Replacing residues in a nanobody against MazF

Our target is the mRNA interferase MazF from Paenibacillaceae: MDKDPEISEIWTARIYFKGKVGKNKPRPVLIINFQEESGEYTIQEITSVKPKDPPTYYDGFKKVIEKWKESGLDEPSYVKCAPTNTHKVERVRLKDYIGITSEDDFEAIIEKIFDSRKLPK

Here is the starting nanobody, numbered sequentially like the target: EVQLVESGGGLVKPGGSLRLSCAASGFTIRFYPMFWFRQAPGKEREFVSAITLGGRTKYADSVKGRFTISRDNAKNSLYLQMNSLRAEDTAVYYCVTPQIDGPEPVEYWGQGTLVTVSS

Structure prediction before any mutation:
């Protein structure tokens, strides 16, 4: 790839989930951090699956990407903000650039990520 | 590695001014909230000021109207302009940033810079 991921961008990533049916399709992820020493990216999962009615416990961690279309996504999408949705991955796992979140969306998403971990903001 | 280095502390008379600086390396200050905390001798660390990702600022009641937090993204640096200083502002001042670099949170602190307000 000619471009490296930057914070606030959306990329596809291969995220391996043990015990699943073995499908390993690239999924959209949000780049939220980069560790220069290790060369690893911190990413957050993105889903197009909207909260259920009534919502599950995990639906409470979903944050809508308000300007999803402008961010290069094909359908309304949510960032899954729970700690279990955070991954550290090497550059090789990040395949295709999708787009970049708006400043307002990125700030709101980061705020929810901090809230889910009770971090000062 | 994430590093925060404070500077600009010193001795100043009541009513005086100081400008503290915090040079950040190992991360881009633009994308994370940044904080100033202080600790006076024999007291617990206390919040002073914060600047959010979107540039909103927050201040402890004790410093509102006297202190101004700002950042310079091009220099990857955080600042605290302290005016109308009082004896009770005497403390070691710390630059702090919480980070999400995995499922578990990490909080980075600088080593601090001493501000002494004395006649």
């Amino acid at each position: 790839m000619d471009k490296d991921p930057e914070i606030s961008e959306i990329w596809t990533a291969r995220i391996y989930f043990k015990g699943k049916v073995g499908k390993n399709k690239p999924r959209p992820v949000l780049i939220i951090n980069f560790q220069e020493e290790s060369g690893e990216y911190t990413i957050q999962e993105i889903t197009s699956v909207k909260p259920k009615d009534p919502p599950t416990y995990y639906d409470g961690f979903k944050k809508v990407i308000e300007k999803w279309k402008e961010s290069g996504l094909d359908e309304p999408s949510y960032v899954k903000c729970a700690p279990t949705n955070t991954h550290k991955v090497e550059r090789v796992r990040l395949k295709d650039y999708i787009g970049i979140t708006s400043e307002d969306d990125f700030e709101a998403i980061i705020e929810k990520i901090f809230d889910s971990r009770k971090l000062p903001k | 590695e994430v590093q925060l280095v404070e500077s600009g502390g010193g001795l100043v008379k009541p009513g005086g001014s100081l400008r503290l600086s915090c040079a950040a390396s190992g991360f881009t200050i633009r994308f994370y909230p940044m904080f100033w905390f202080r600790q006076a001798p024999g007291k617990e660390r206390e919040f002073v000021s914060a600047i959010t990702l979107g540039g909103r600022t927050k201040y402890a009641d004790s410093v509102k109207g006297r202190f101004t937090i700002s950042r310079d993204n091009a220099k990857n640096s955080l600042y605290l302009q302290m005016n109308s200083l009082r004896a009770e502002d005497t403390a070691v001042y710390y630059c702090v940033t919480p980070q999400i670099d995995g499922p578990e949170p990490v909080e980075y602190w600088g080593q601090g810079t001493l501000v002494t307000v004395s006649s």

Nothing here is measured in a lab, as both the structures and the effects come from computational prediction.

We begin with Q99S, and honestly, this mutant looks like a large step backward in predicted binding. In the reference, our starting design, Q99 of CDR3 hydrogen bonds to target N33. Serine may be too short to reach, though the mutant has no reliable pose to inspect.

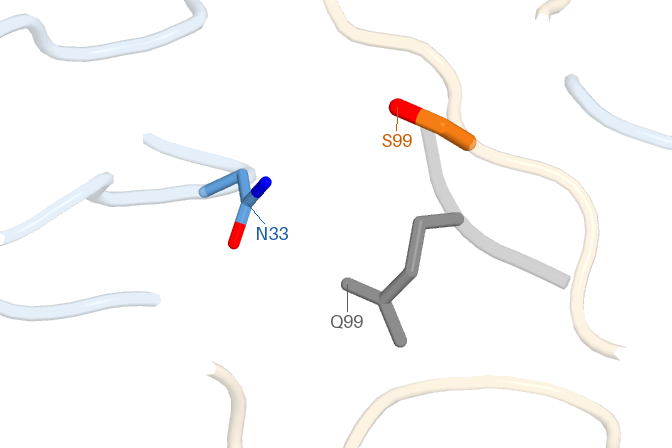
Q99S beside target N33, with the old side chain gray, the new one orange and the target blue. Each close-up shows one of several predicted models, with close polar atoms joined by dashes; the discussion ignores those that don't recur across predictions.

We try I100W, and the verdict is a predicted loss. This CDR3 isoleucine nestles among target I32, I113, F114 and R117, while its backbone hydrogen bonds to N33. The mutant's placement is uncertain, but tryptophan is plausibly too bulky for this largely hydrophobic patch.

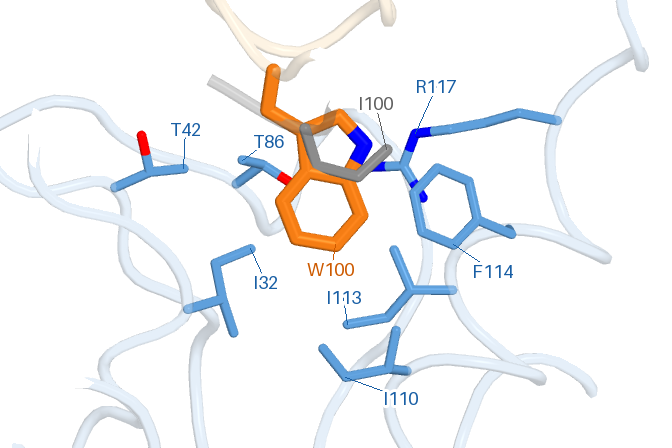
I100W among target residues including I32, I113, F114 and R117.

The predicted effect of Q99L on binding is strongly negative. Leucine lacks the amide that bonds to target N33, and no convincing complex emerges. Taken with serine, this suggests that glutamine's length and polarity both matter.

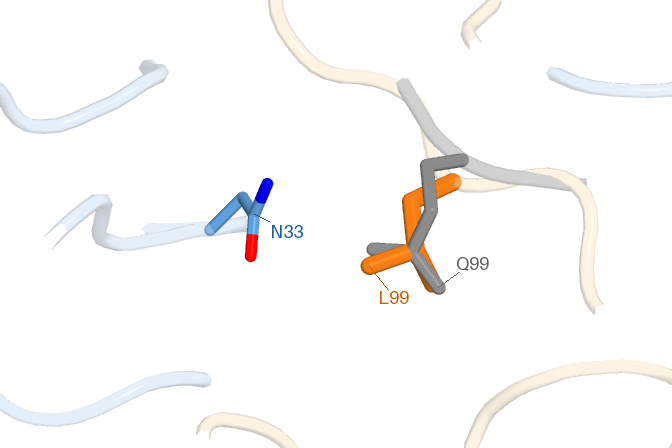
Q99L next to target N33.

If P103I is introduced into CDR3, binding is expected to weaken. The proline only grazes target P83, T86 and R117, and the mutant cannot be placed reliably, so contacts explain little. Perhaps the rigid ring helps shape the loop.

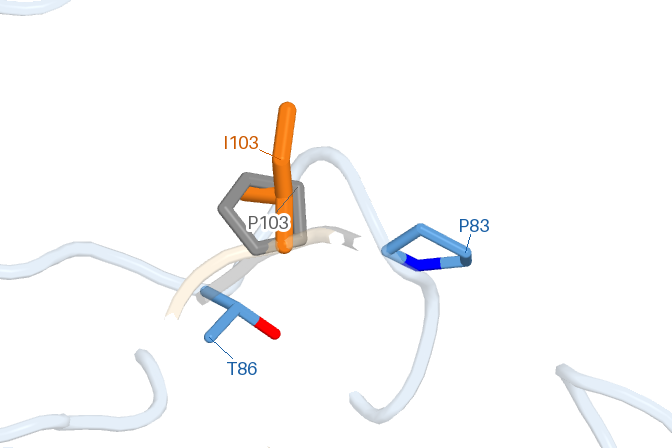
P103I near target P83 and T86.

We make a double change in CDR3, G102M+P105L, and predicted binding declines steeply. In the reference, G102 skims target T42, T86 and K88, and P105 rests on target L119. The mutant has no dependable pose. Glycine and proline both influence backbone shape, so either replacement could be responsible.

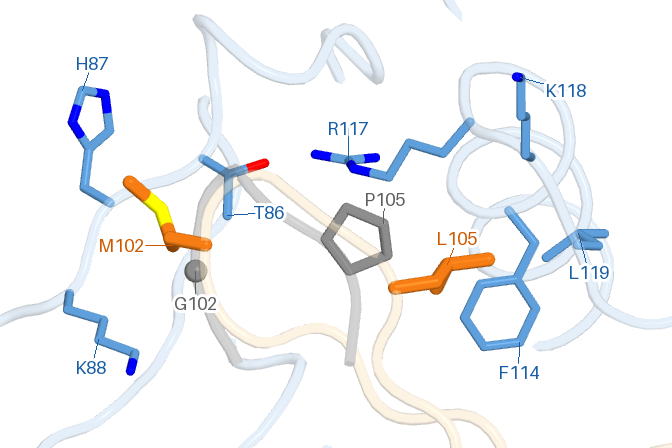
G102M+P105L with target residues including T86, K88 and L119.

If the binder undergoes G54L, the complex is predicted to form far more readily. This CDR2 position keeps its backbone hydrogen bond to target E107 and now lies against E103, D104 and E107, probably covering helix surface that glycine leaves bare. Binder T52 gains a hydrogen bond to target E107, although L53 leaves target I110. This mutant becomes the reference.

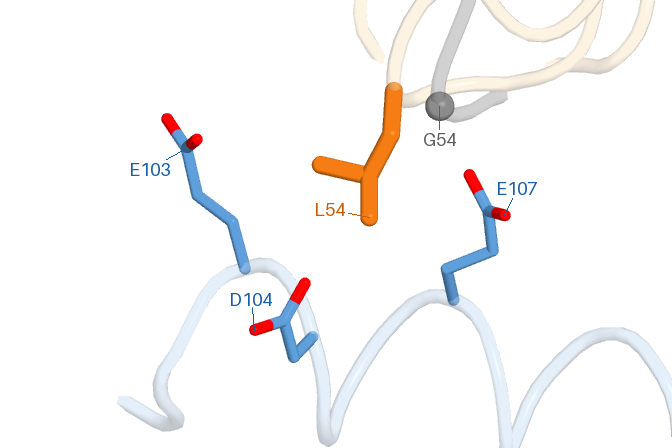
G54L against target E103, D104 and E107.

Frankly, L53D+P105E looks like a big step backward in the prediction. L53 in CDR2 leans on target F106 and E107, and P105 on target R117 and L119. An aspartate beside that acidic helix may be repelled, but with two replacements and no trustworthy pose, we cannot assign blame.

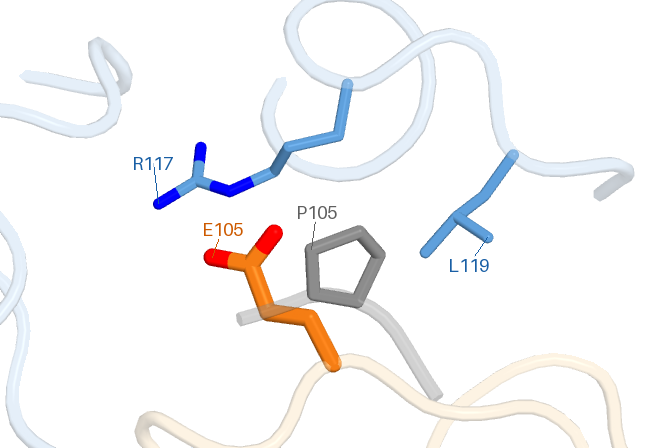
P105E laid onto the earlier design's pose, near target R117 and L119.

For G102L, the verdict is a heavy predicted loss. The reference's glycine backbone hydrogen bonds to target T42, whereas the mutant finds no clear placement. As with methionine, there may be no room here for a large side chain.

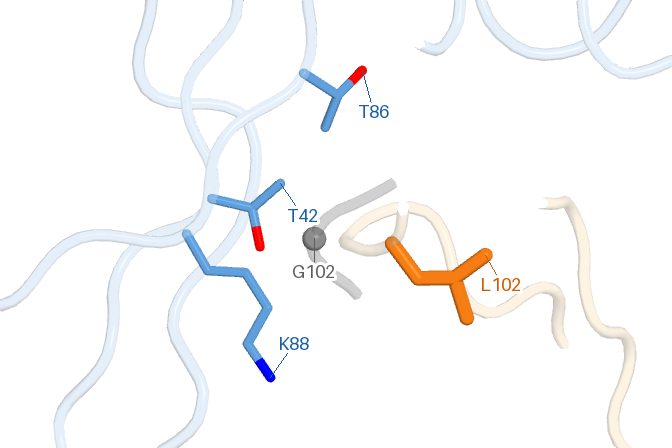
G102L near target T42, T86 and K88.

The computed effect of R56N+I100F on binding is strongly negative. In CDR2, asparagine gives up the salt bridge to target E107 and makes no lasting contact. F100 stays in the hydrophobic patch, reaching target T42 and I110 but leaving R117 and L119. The lost charge, the larger ring or both could be at fault.

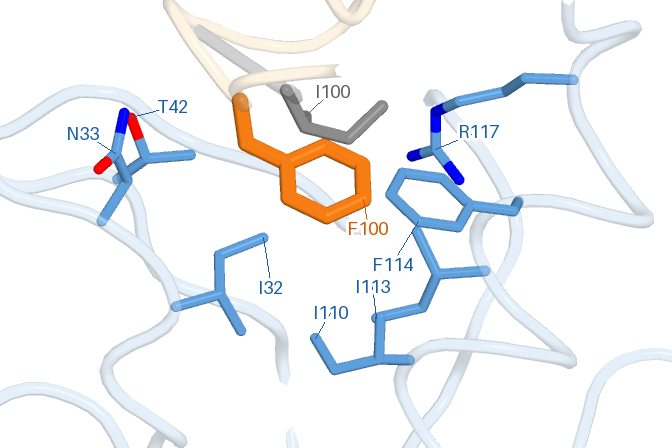
I100F among target residues including I32, T42, I110 and F114.

If we put P98E into CDR3, binding is predicted to weaken. Proline touches target F114, L119 and P120, while glutamate keeps only F114. Binder R56 also loses its salt bridge to target E107. Extra negative charge may suit this rather acidic site poorly.

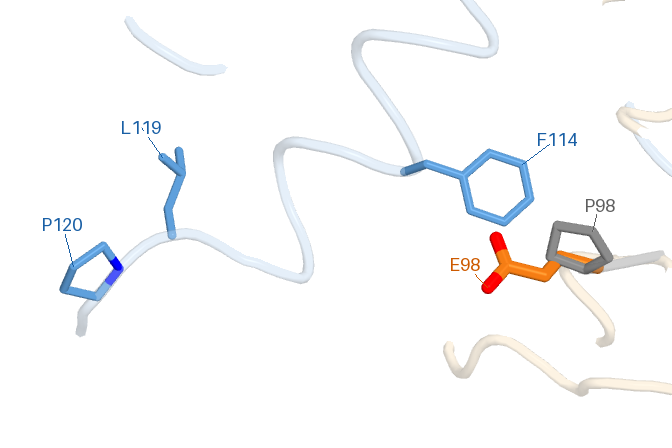
P98E beside target F114, L119 and P120.

Our next change is F35Y+Q99G, and the modelled outcome is a sharp decline. Position 35 in CDR1 shifts from target P120 and K121 to L119. Q99 makes only glancing contacts in this reference, and glycine adds a backbone hydrogen bond to target R117. The contacts hardly explain the drop, though glycine might loosen CDR3.

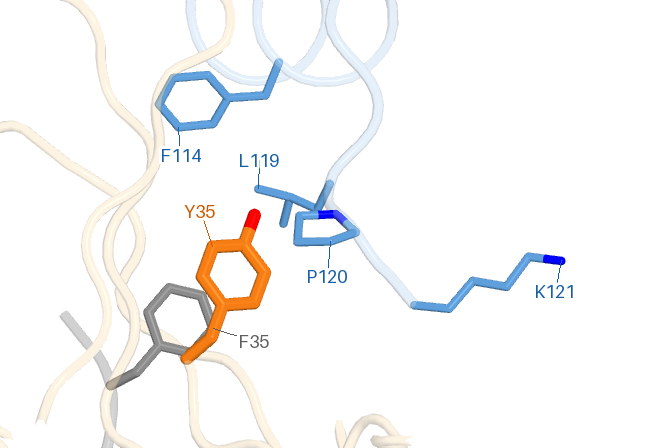
F35Y with target F114, L119, P120 and K121.

With F35W+R56Y, the complex is expected to form far less readily. Tryptophan keeps target P120 and K121 and adds a hydrogen bond to the K121 backbone. Tyrosine, however, merely brushes target E107, where arginine forms a salt bridge. We again suspect the loss of R56, but it is never replaced alone.

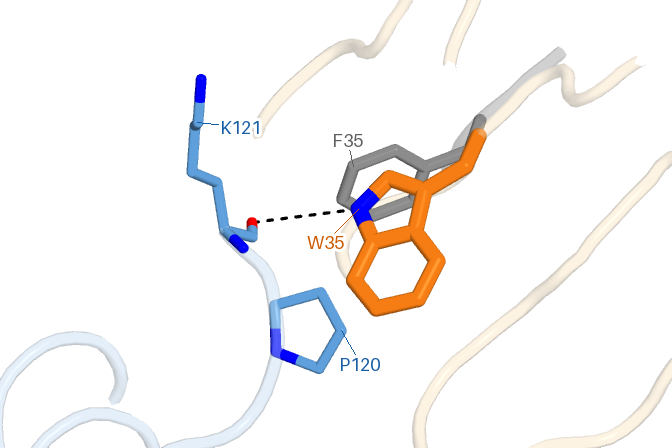
F35W beside target P120 and K121.

Honestly, D101W looks like a major setback for predicted binding. This CDR3 aspartate lies against target Q35 and pairs with K88. Tryptophan removes the charge and adds considerable bulk, and without a credible pose we cannot see which matters.

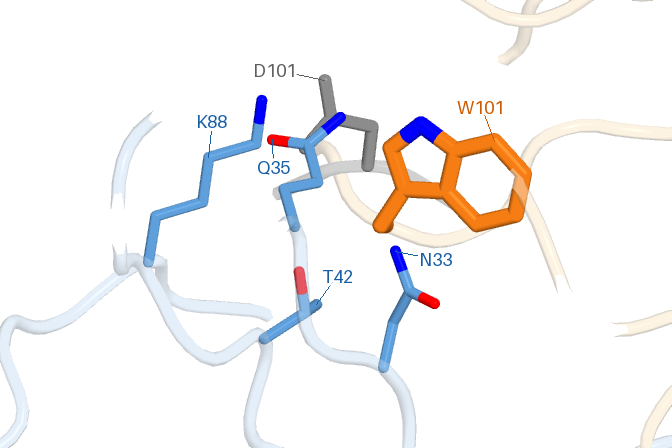
D101W near target N33, Q35, T42 and K88.

We try P98K, and the verdict is a predicted gain. Like glutamate, lysine keeps target F114 and releases L119 and P120, and in both mutants binder P103 gains a backbone hydrogen bond to target R117. The difference may therefore be charge, although lysine forms no salt bridge itself. The reference now carries G54L+P98K.

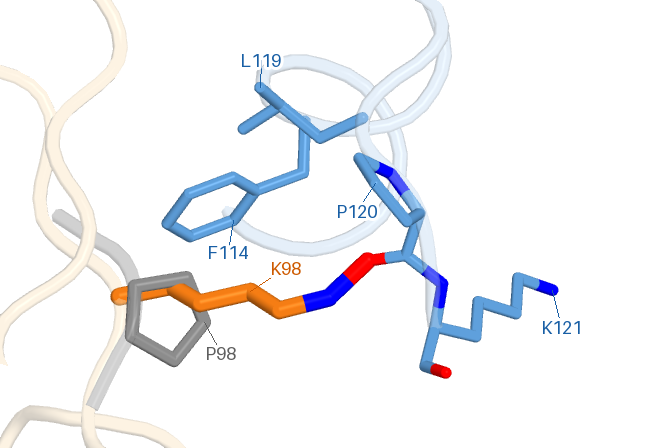
P98K with target F114, L119, P120 and K121.

The predicted effect of F31V on binding is negative. This CDR1 phenylalanine spans target I7 and F106, while valine reaches only I7. The smaller side chain apparently sacrifices a useful contact between aromatic rings.

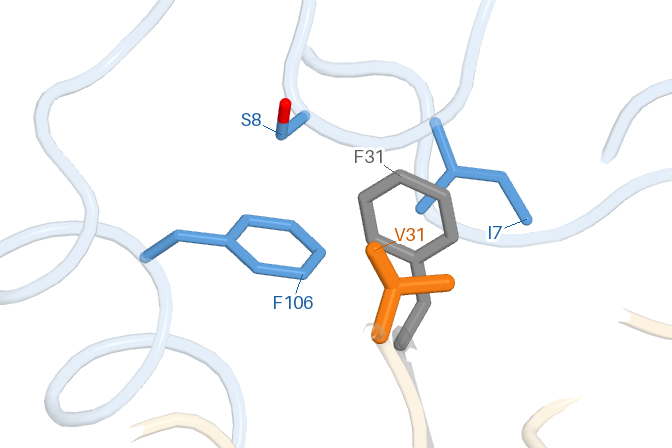
F31V near target I7, S8 and F106.

If Y108Q is introduced into CDR3, we expect binding to weaken. Tyrosine only just meets target Q35, and glutamine has no consistent partner. The cost may be indirect, since binder I100 loses its contact with target R117.

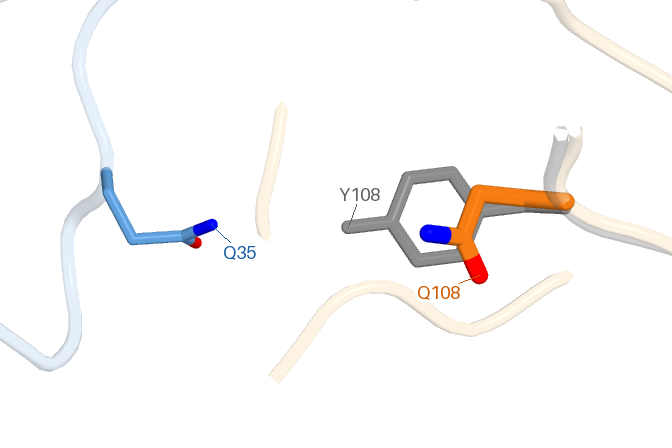
Y108Q beside target Q35.

Now we make the change Y32F+D101V, and predicted binding improves. F32 in CDR1 stays against target I7 and N33 without tyrosine's hydrogen bond to N33, and binder Q99 regains its own bond there. V101 keeps target Q35 but loses the K88 salt bridge, which hints that tryptophan's trouble at this position is size. Neither replacement can take sole credit, and both join the reference.

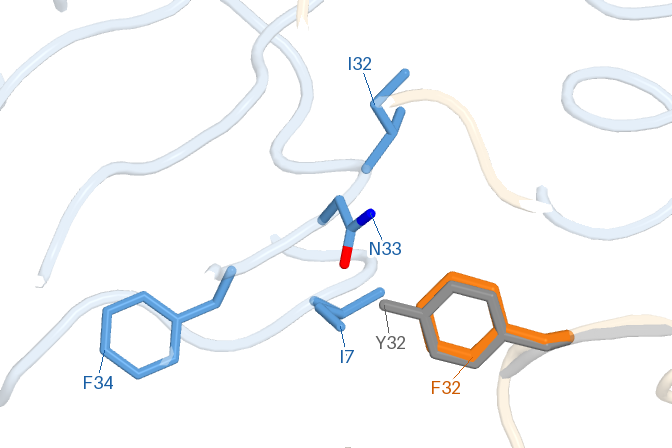
Y32F among target I7, I32, N33 and F34.

If the binder undergoes T52K, the complex is predicted to form about as readily. This CDR2 position trades a hydrogen bond to target E107 for a salt bridge to E111, while binder R56 loses its bridge to target E107. The changes seem to cancel, and we keep threonine.

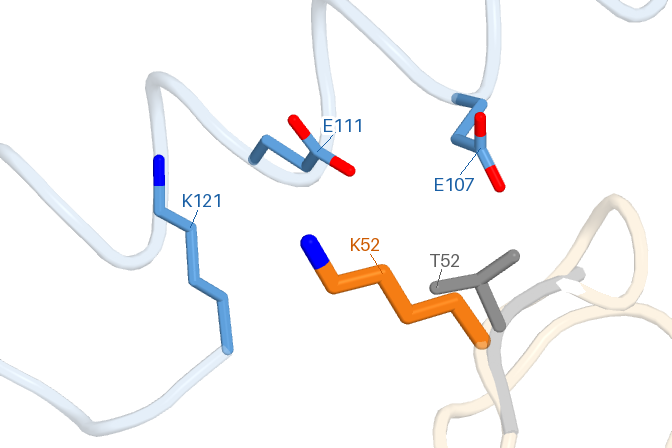
T52K near target E107, E111 and K121.

The P103Y mutant looks like a step backward in predicted binding. Tyrosine settles against target T86, but the backbone hydrogen bond to target R117 disappears. Together with isoleucine, this suggests that proline holds CDR3 in a useful shape.

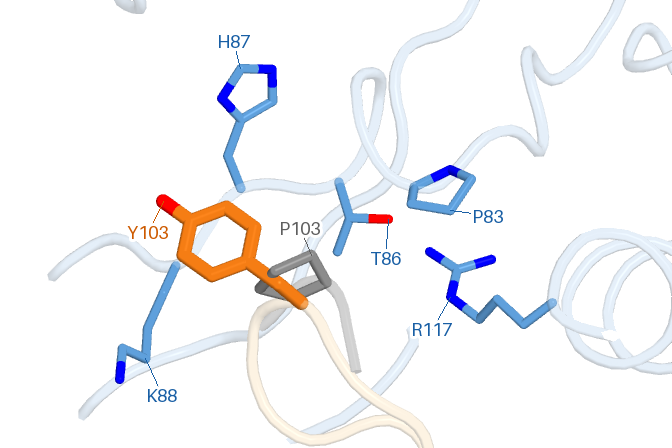
P103Y with target residues including P83, T86 and R117.

Our best design, predicted to bind far better than the start, is thus Y32F+G54L+P98K+D101V: EVQLVESGGGLVKPGGSLRLSCAASGFTIRFFPMFWFRQAPGKEREFVSAITLLGRTKYADSVKGRFTISRDNAKNSLYLQMNSLRAEDTAVYYCVTKQIVGPEPVEYWGQGTLVTVSS

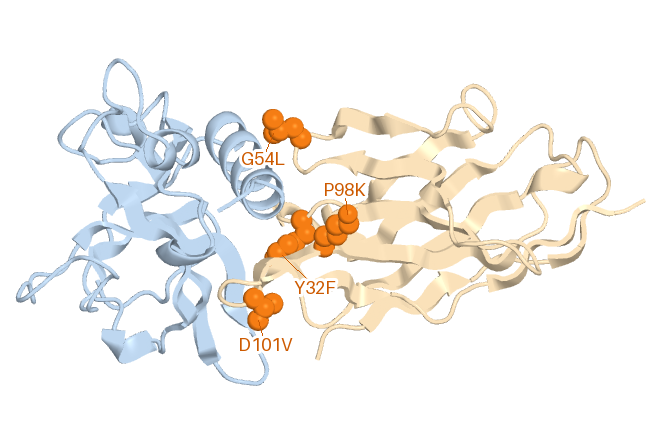
The final complex, with the target pale blue, the binder pale orange and the side chains that differ from the start as orange spheres.

So what does MazF want from a binder? Along its acidic helix, the predictions favor leucines at binder positions 53 and 54, with L54 the clearest single gain. Around them, R30 pairs with target E103, and T52 and R56 engage target E107. In CDR1 they favor an aromatic F31 across target I7 and F106, with F32 on target I7 and N33, and P33 on target F114.

In CDR3 they favor lysine at 98, glutamine at 99 facing target N33, and isoleucine at 100 in the patch formed by target I32, I113 and F114. A compact valine suits 101, at least alongside F32, and G102 and P103 offer their backbones to target T42 and R117. The predictions argue against bulkier residues at 100 through 103, an acid at 98, and giving up F31, Q99 or Y108. Less certainly, because the evidence comes from double mutants, they also discourage an acid at 53 and replacing F35, R56 or P105.